# Design review: a nanobody against a YqcC family protein

The target is a YqcC family protein from Cellvibrionaceae.

Target sequence: MNKQRAAIAVLLFKLETELRELQLWQNQPPSKEALASTQPFCLDTLELHQWLQFVFIKRISQLLDSGGALPNRCDITPYAEEYWPSSDSSFESLLSCLRQLDAAFVDNG

Starting nanobody, numbered sequentially along the chain: DVQLVESGGGLVQPGGSLRLSCAASGRTSSSYINGWFRQAPGKAREFVVAILWDITDPDAVSLEGRFTISRDNAKNTVYLQINSLRPEDTAVYYCASSWSSGGKPLSFFESKIYWGQGTLVTVSS

Computed backbone of the complex, before any changes:
Amino acid sequence: MNKQRAAIAVLLFKLETELRELQLWQNQPPSKEALASTQPFCLDTLELHQWLQFVFIKRISQLLDSGGALPNRCDITPYAEEYWPSSDSSFESLLSCLRQLDAAFVDNG
Amino acid sequence: DVQLVESGGGLVQPGGSLRLSCAASGRTSSSYINGWFRQAPGKAREFVVAILWDITDPDAVSLEGRFTISRDNAKNTVYLQINSLRPEDTAVYYCASSWSSGGKPLSFFESKIYWGQGTLVTVSS
């Protein structure tokens, strides 16, 4: 599965740079309590960009590094399109990156 | 403590080609992703393409197959081949690299992305 994993790694690199360009990358992590949310995307405790940085990128990077099994589906795009409406062109590149990530996880063969 | 230096930009006619280079110095063992970005006047910086250290992916192409990334491990240099240039490709092209200390190649949490200063590509008839 090197091609799928390589594509995901490239897209995580792109995702981090998109968040940085939008000034959505932060140095201070959320509290441990906020990160322990049981809600999808930690929607009750985190902004979506915080979930992307401190939960999603971190976890997928760890799985890629360890050779661990990747999830079959992430479904980030439907939530992200509600969170950052596509009518605001400043988020278009970020949303495109998230769509590509969702597609890459589904591509099992 | 990592320096990236782009070169190979210049003035070129539409339909032409250029090969950009990104030479890395200051580290020899932990580069895991190298990427190319570009920024046209008045626009946000745009991702072009990236490549992983030990994987050559022939499908790692961007912008309708006109842009191809490659690398020379012996020279610690990454290349961007740009073909069939169009005026809208005019931009400053930046190389970027993600480096990890301690053998964790894909962690981006600690601001370890290094950027070059850029090389200008102008496509004009």

None of these binders has been made or tested, so all structures and binding effects are predictions.

## W to E at position 53

The first variant replaces the binder's W53, a CDR2 residue with no steady target contact, with glutamate. Its predicted association with the target is favored over that of the starting design, and it becomes the parent sequence. E53 makes no steady contact either, so the contacts do not explain the gain.

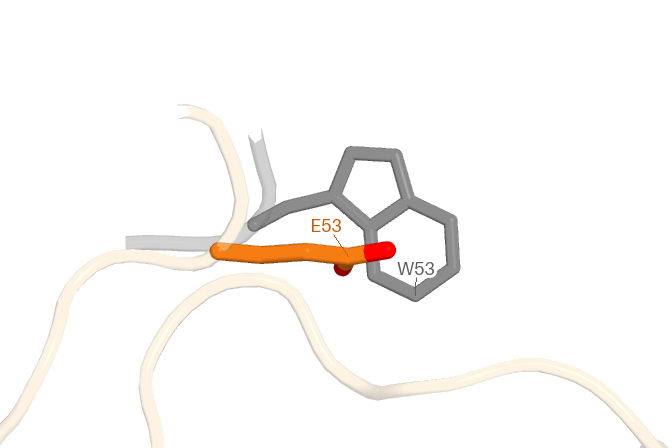
W to E at position 53, with no target residue near enough to draw; close-ups show old side chains in gray, new ones in orange and target residues in blue. In every panel, a dashed line is a polar contact in that particular model; the discussion ignores those that don't recur across predictions.

## I to H at position 113

Histidine replaces I113 in CDR3, which rests against the target's E16. The predicted effect on binding is unfavorable, and the change is dropped. The variant has no reliable pose, but a polar ring may be a poor substitute for the compact, nonpolar isoleucine.

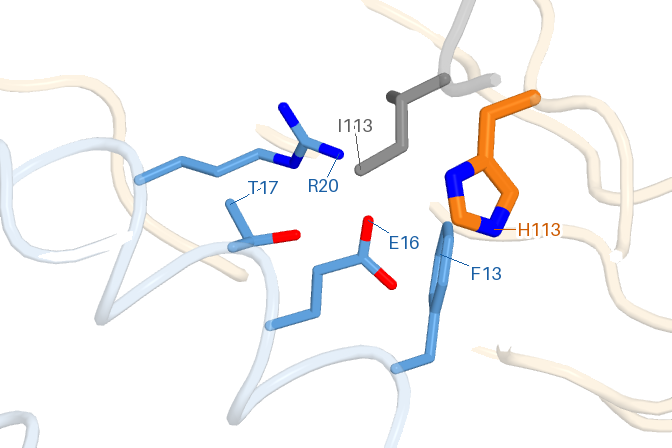
I to H at position 113, with target residues F13, E16, T17 and R20.

## A to Y at position 50

A50 in CDR2, which lies against the target's V10 and F13, becomes tyrosine. Computationally, this variant binds far less favorably than the parent sequence and is discarded. No dependable pose emerges. A space filled by alanine's methyl group probably cannot take a much larger side chain.

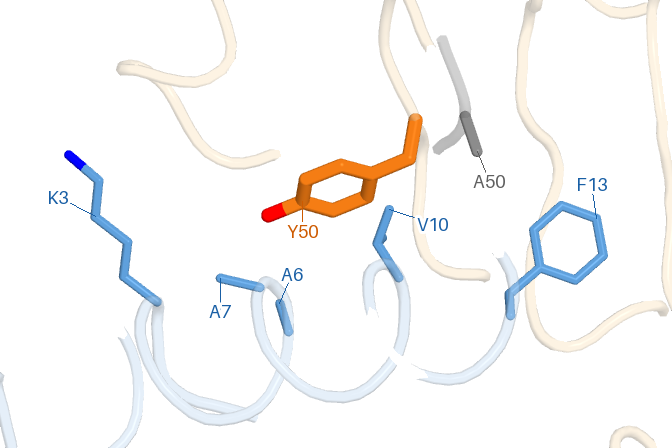
A to Y at position 50, with target residues including A6, V10 and F13.

## S to T at position 107

Threonine adds a methyl group to S107, a CDR3 residue without steady target contact. Predicted binding holds at about the same level, and the parent sequence keeps serine. T107 only grazes the target's D65, so the extra methyl seems to find little to do.

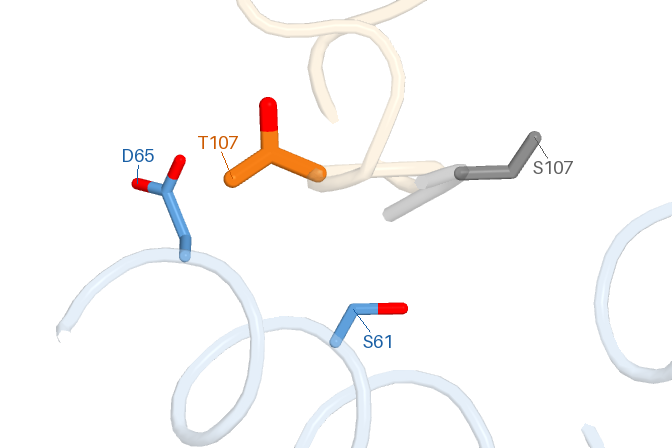
S to T at position 107 near target S61 and D65, with the old binder overlaid on the new pose.

## F to L at position 108 and S to R at position 111

Both changes are in CDR3, where F108 lies against the target's S61 and S111 brushes its E16. The variant shows better predicted binding and becomes the parent sequence.

L108 settles against the target's L12 and I57, a nonpolar surface suited to leucine, and the binder's S107 gains a backbone hydrogen bond to target D65. R111 has no steady contact in this model. The loop may be better seated, but neither change can be credited alone.

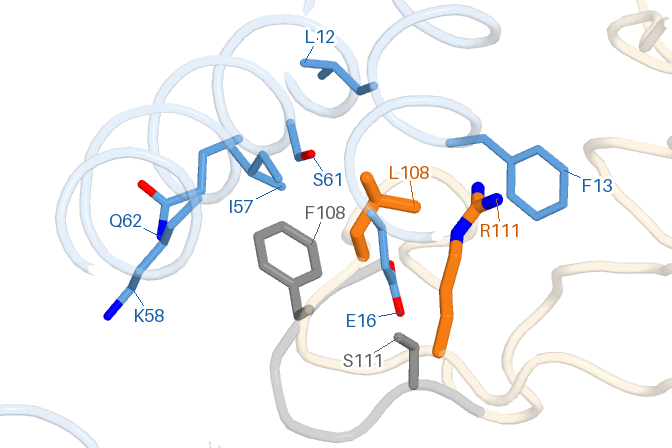
F to L at position 108 and S to R at position 111, with target residues including L12, E16, I57 and S61.

## I to F at position 113

The binder's I113, now against the target's F13 and E16, becomes phenylalanine. The modelled association is disfavored relative to the parent sequence, so isoleucine stays.

F113 keeps both partners and reaches target T17. Elsewhere, binder L106 trades target M1 for S61 and binder L108 gains target W25, while binder I33 loses target A9. With histidine also faring worse, the site appears to prefer isoleucine's branched shape to a ring, even one that touches more of the target.

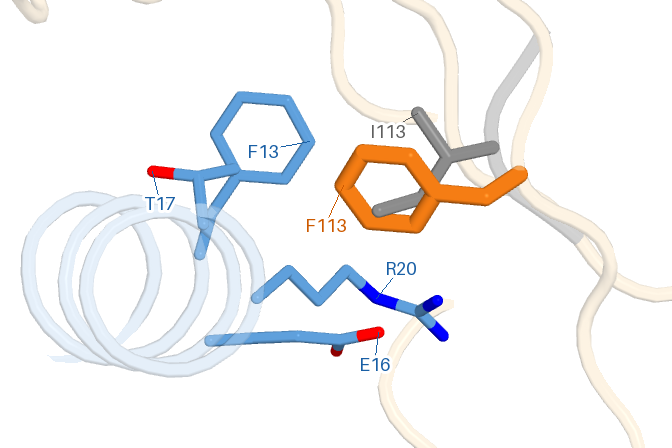
I to F at position 113, with target residues F13, E16, T17 and R20.

## L to Y at position 52 and D to E at position 57

In CDR2, L52 contacts the target's M1 and A6, while D57 has no steady partner. With tyrosine and glutamate in their places, the computed effect on binding is favorable, and both are carried forward.

Y52 keeps leucine's contacts and extends to target A9, and E57 just reaches target A6. In CDR3, L106 again trades target M1 for S61, and L108 gains target W25. A broad ring plausibly covers the helix's small alanines well, though the two changes are not tested separately.

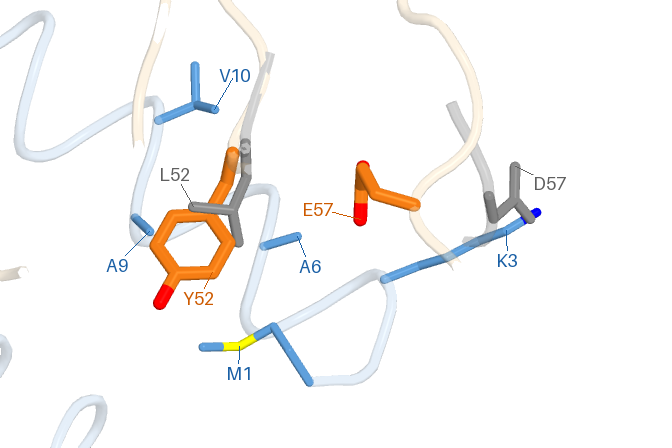
L to Y at position 52 and D to E at position 57, with target residues including M1, A6 and A9.

## I to D at position 55

Aspartate replaces I55, a CDR2 residue with no steady target contact at this stage. The variant is computed to bind less favorably than the parent sequence and is set aside.

D55 finds no partner either. The losses appear in CDR3, where L106 gives up its contacts with target A9 and L64 and its backbone hydrogen bond to target S61. How the change reaches that loop is unclear.

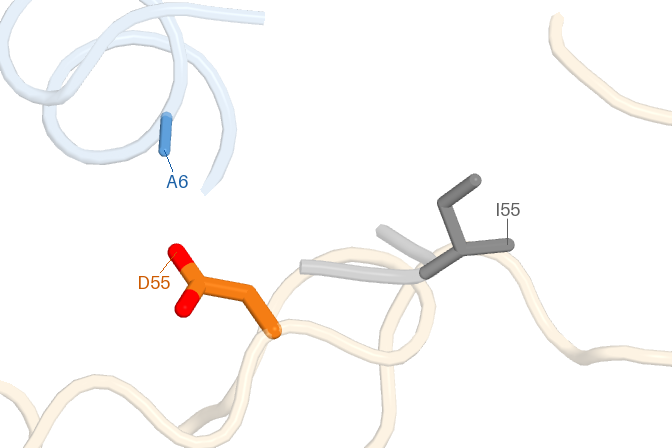
I to D at position 55 near target A6, with the old binder overlaid on the new pose.

## L to I at position 106 and S to Q at position 107

In CDR3, L106 nestles against the target's A9, S61, L64 and D65, with backbone hydrogen bonds to S61 and D65. Its neighbor S107 also has a backbone hydrogen bond to D65. With isoleucine and glutamine here, predicted binding worsens, and neither change is kept.

The pose moves and both positions lose steady contact, while binder E57 meets target A7 and V10. Isoleucine branches closer to the backbone than leucine and may disturb this hydrogen-bonded segment, but glutamine could also be responsible.

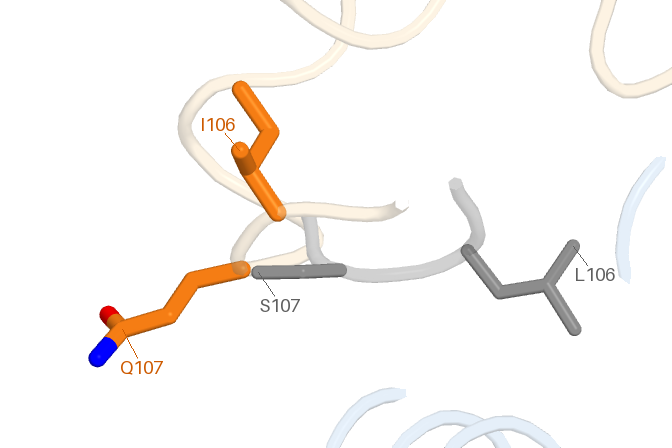
L to I at position 106 and S to Q at position 107, with the old binder overlaid on the new pose and no target residue near enough to draw.

## D to W at position 54 and I to A at position 113

Tryptophan replaces D54 in CDR2, which has no steady target contact, and alanine replaces I113 in CDR3, which contacts the target's F13 and E16. The variant shows far poorer predicted binding and is discarded.

It has no trustworthy pose. Alanine removes most of the side chain covering target F13, consistent with a preference for isoleucine, but the bulky tryptophan may contribute too.

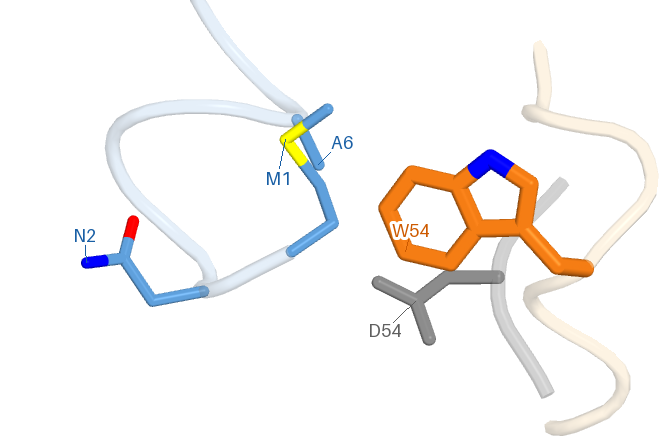
D to W at position 54 near target M1, N2 and A6, with the variant overlaid on the earlier design's pose.

## I to A at position 33

I33 in CDR1, which sits against the target's A9 and F13, is shortened to alanine. The predicted association is strongly disfavored relative to the parent sequence, and isoleucine is retained.

The model cannot place this variant reliably. Since the change is made alone, it marks I33 as important, probably because its nonpolar bulk fills the space beside the target's F13 ring.

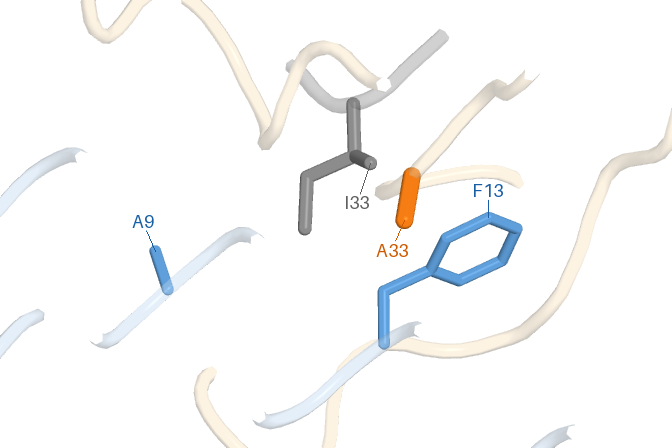
I to A at position 33, with target residues A9 and F13.

## P to V at position 58 and D to Y at position 59

Valine and tyrosine replace P58 and D59, CDR2 residues that both lack steady target contact. The predicted effect on binding is favorable, and this variant becomes the parent sequence.

The pose shifts and CDR2 engages more of the target. V58 meets target A7, V10 and L11, while Y59 grazes target Q100. Binder I55 gains target K3, and binder T56 gains target A6 and A7. In exchange, binder L106 loses target A9 and S61 in this model, including the hydrogen bond to S61. Valine suits this nonpolar patch, and removing proline may free the backbone to reach it, although tyrosine's share remains unknown.

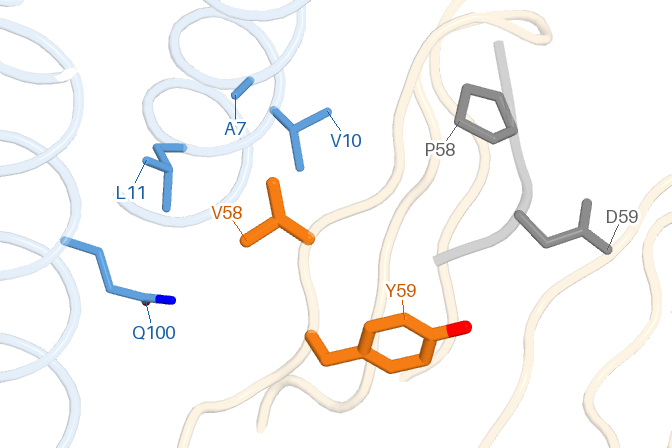
P to V at position 58 and D to Y at position 59 near target A7, V10, L11 and Q100, with the old binder overlaid on the new pose.

## A to V at position 50 and F to N at position 109

Valine replaces A50 in CDR2, next to the target's F13, and asparagine replaces F109 in CDR3, which leans on the target's K58. Computationally, the variant binds far less favorably than the parent sequence, and both changes are dropped.

Its pose is unresolved. Valine may crowd position 50, as tyrosine seems to, while asparagine gives up a ring that can lie along lysine's hydrocarbon chain. Either could explain the loss.

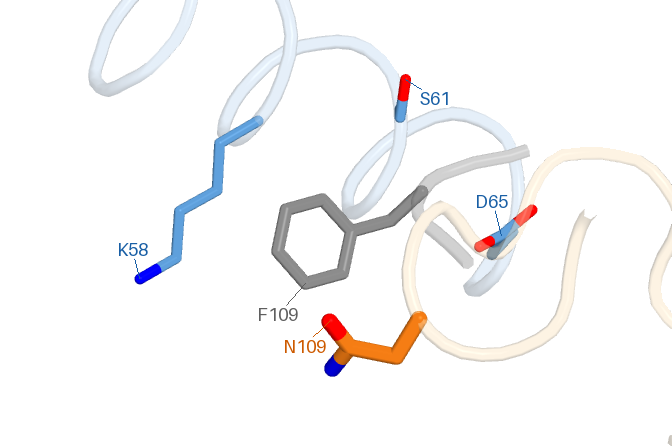
F to N at position 109 near target K58, S61 and D65, with the variant overlaid on the earlier design's pose.

## I to L at position 55 and R to I at position 111

I55 in CDR2 now contacts the target's M1, K3 and A6. R111 in CDR3 now forms a salt bridge with target E16 and a hydrogen bond to the backbone of target L12. With leucine at 55 and isoleucine at 111, predicted binding worsens sharply, and the parent sequence stands.

No reliable pose is found. Isoleucine can make neither of arginine's side-chain bonds, which is a plausible cause, but leucine's different shape cannot be ruled out.

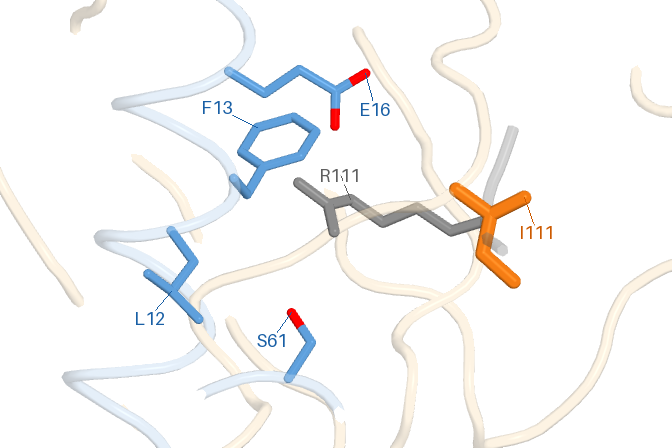
R to I at position 111 near target L12, F13, E16 and S61, with the variant overlaid on the earlier design's pose.

## N to D at position 34

N34 in CDR1, which has no steady target contact, becomes the similarly sized but negatively charged aspartate. The variant shows better predicted binding and becomes the parent sequence. D34 also lacks steady contact, leaving the gain unexplained by the interface.

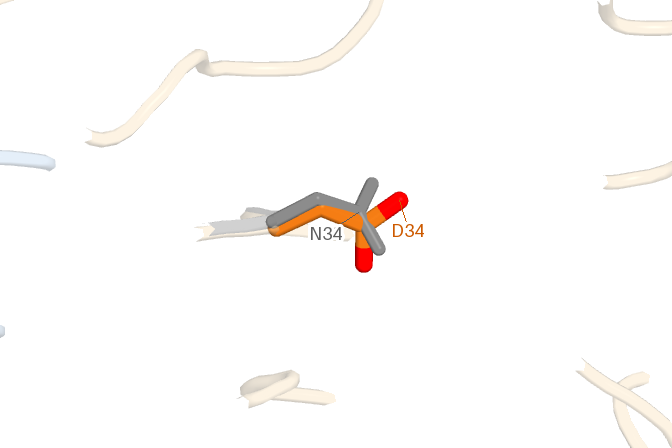
N to D at position 34, with no target residue near enough to draw.

## S to E at position 98 and S to A at position 107

In CDR3, glutamate replaces S98, which touches the target's F13, and alanine replaces S107, whose backbone hydrogen-bonds to the target's D65. The computed association is strongly disfavored relative to the parent sequence, and both serines stay.

E98 still touches F13 but brings its negative charge close to target E16. A107 keeps the backbone bond and adds contact with target Q62. Elsewhere, binder I55 loses target K3 and binder V61 loses target Q100. Charge repulsion is the likelier cause, though it is not isolated.

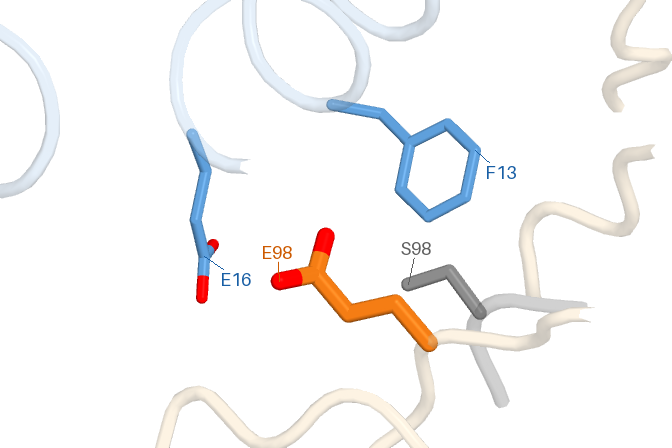
S to E at position 98, with target residues F13 and E16.

## I to F at position 55 and V to F at position 58

Phenylalanine replaces two CDR2 residues: I55, against the target's M1, K3 and A6, and V58, against its A7, V10 and L11. The predicted effect on binding is highly unfavorable, and the variant is discarded.

The pose shifts, leaving F55 without steady contact, while F58 trades target L11 for A6. Binder A50 moves from target F13 to V10, binder T56 loses target A7, and binder V61 loses target Q100. One or both rings may be too bulky for the loop to lie closely along the helix.

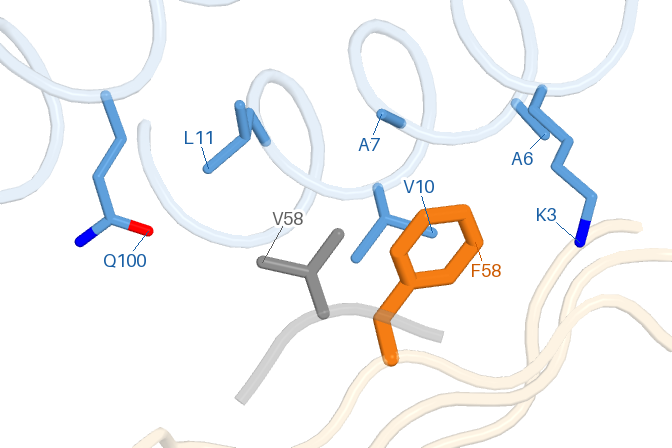
V to F at position 58, with target residues including A6, A7, V10 and L11.

## The resulting design

The best design overall is the variant that adds N to D at position 34. It also carries L to Y at 52, W to E at 53, D to E at 57, P to V at 58, D to Y at 59, F to L at 108 and S to R at 111. It is predicted to bind far better than the starting nanobody, with a confidently modelled interface.

Final sequence: DVQLVESGGGLVQPGGSLRLSCAASGRTSSSYIDGWFRQAPGKAREFVVAIYEDITEVYAVSLEGRFTISRDNAKNTVYLQINSLRPEDTAVYYCASSWSSGGKPLSLFERKIYWGQGTLVTVSS

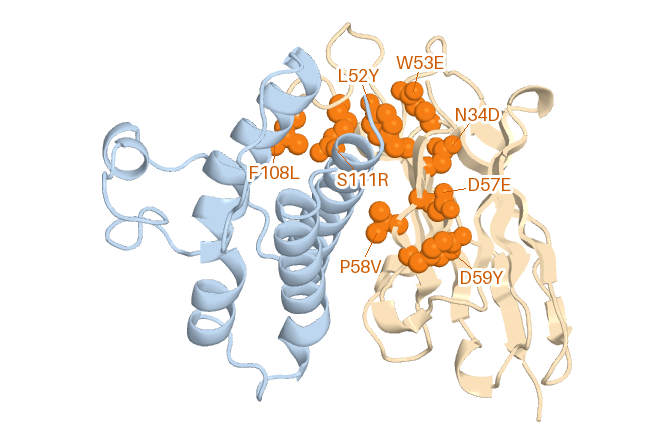
The final complex, with the target in pale blue, the binder in pale orange and side chains that differ from the start as orange spheres.

## What this target wants from a binder

The predictions favor close, mostly nonpolar coverage of the target's first helix, centered on F13. Around that ring, they favor branched isoleucines at binder positions 33 and 113, a small residue at 50 and a small, uncharged one at 98. Framework residues, never varied here, extend the interface: F37 against target F13 and T17, F47 against target K14, and R45 in a salt bridge with target E21.

Toward the start of that helix, the favored CDR2 lays the ring of Y52 over target M1, A6 and A9, with compact I55, T56 and V58 covering the stretch from target M1 to L11. The binder's Y59 makes a backbone hydrogen bond to target Q100, which binder V61 also touches.

In CDR3, the final model favors leucine at 106 against target A9, L64 and D65, leucine at 108 against target I57, and arginine at 111 paired with target E16. Backbone hydrogen bonds from positions 106 and 107 hold the loop to target S61 and D65. Binder E53 and D34 are also favored, for reasons the contacts do not reveal.

Single changes argue against shrinking position 33, placing a ring at 50 or 113, and putting aspartate at 55. Paired changes warn, less certainly, against negative charge near target E16, removing R111, disturbing positions 106 and 107, and bulky rings at 55 and 58.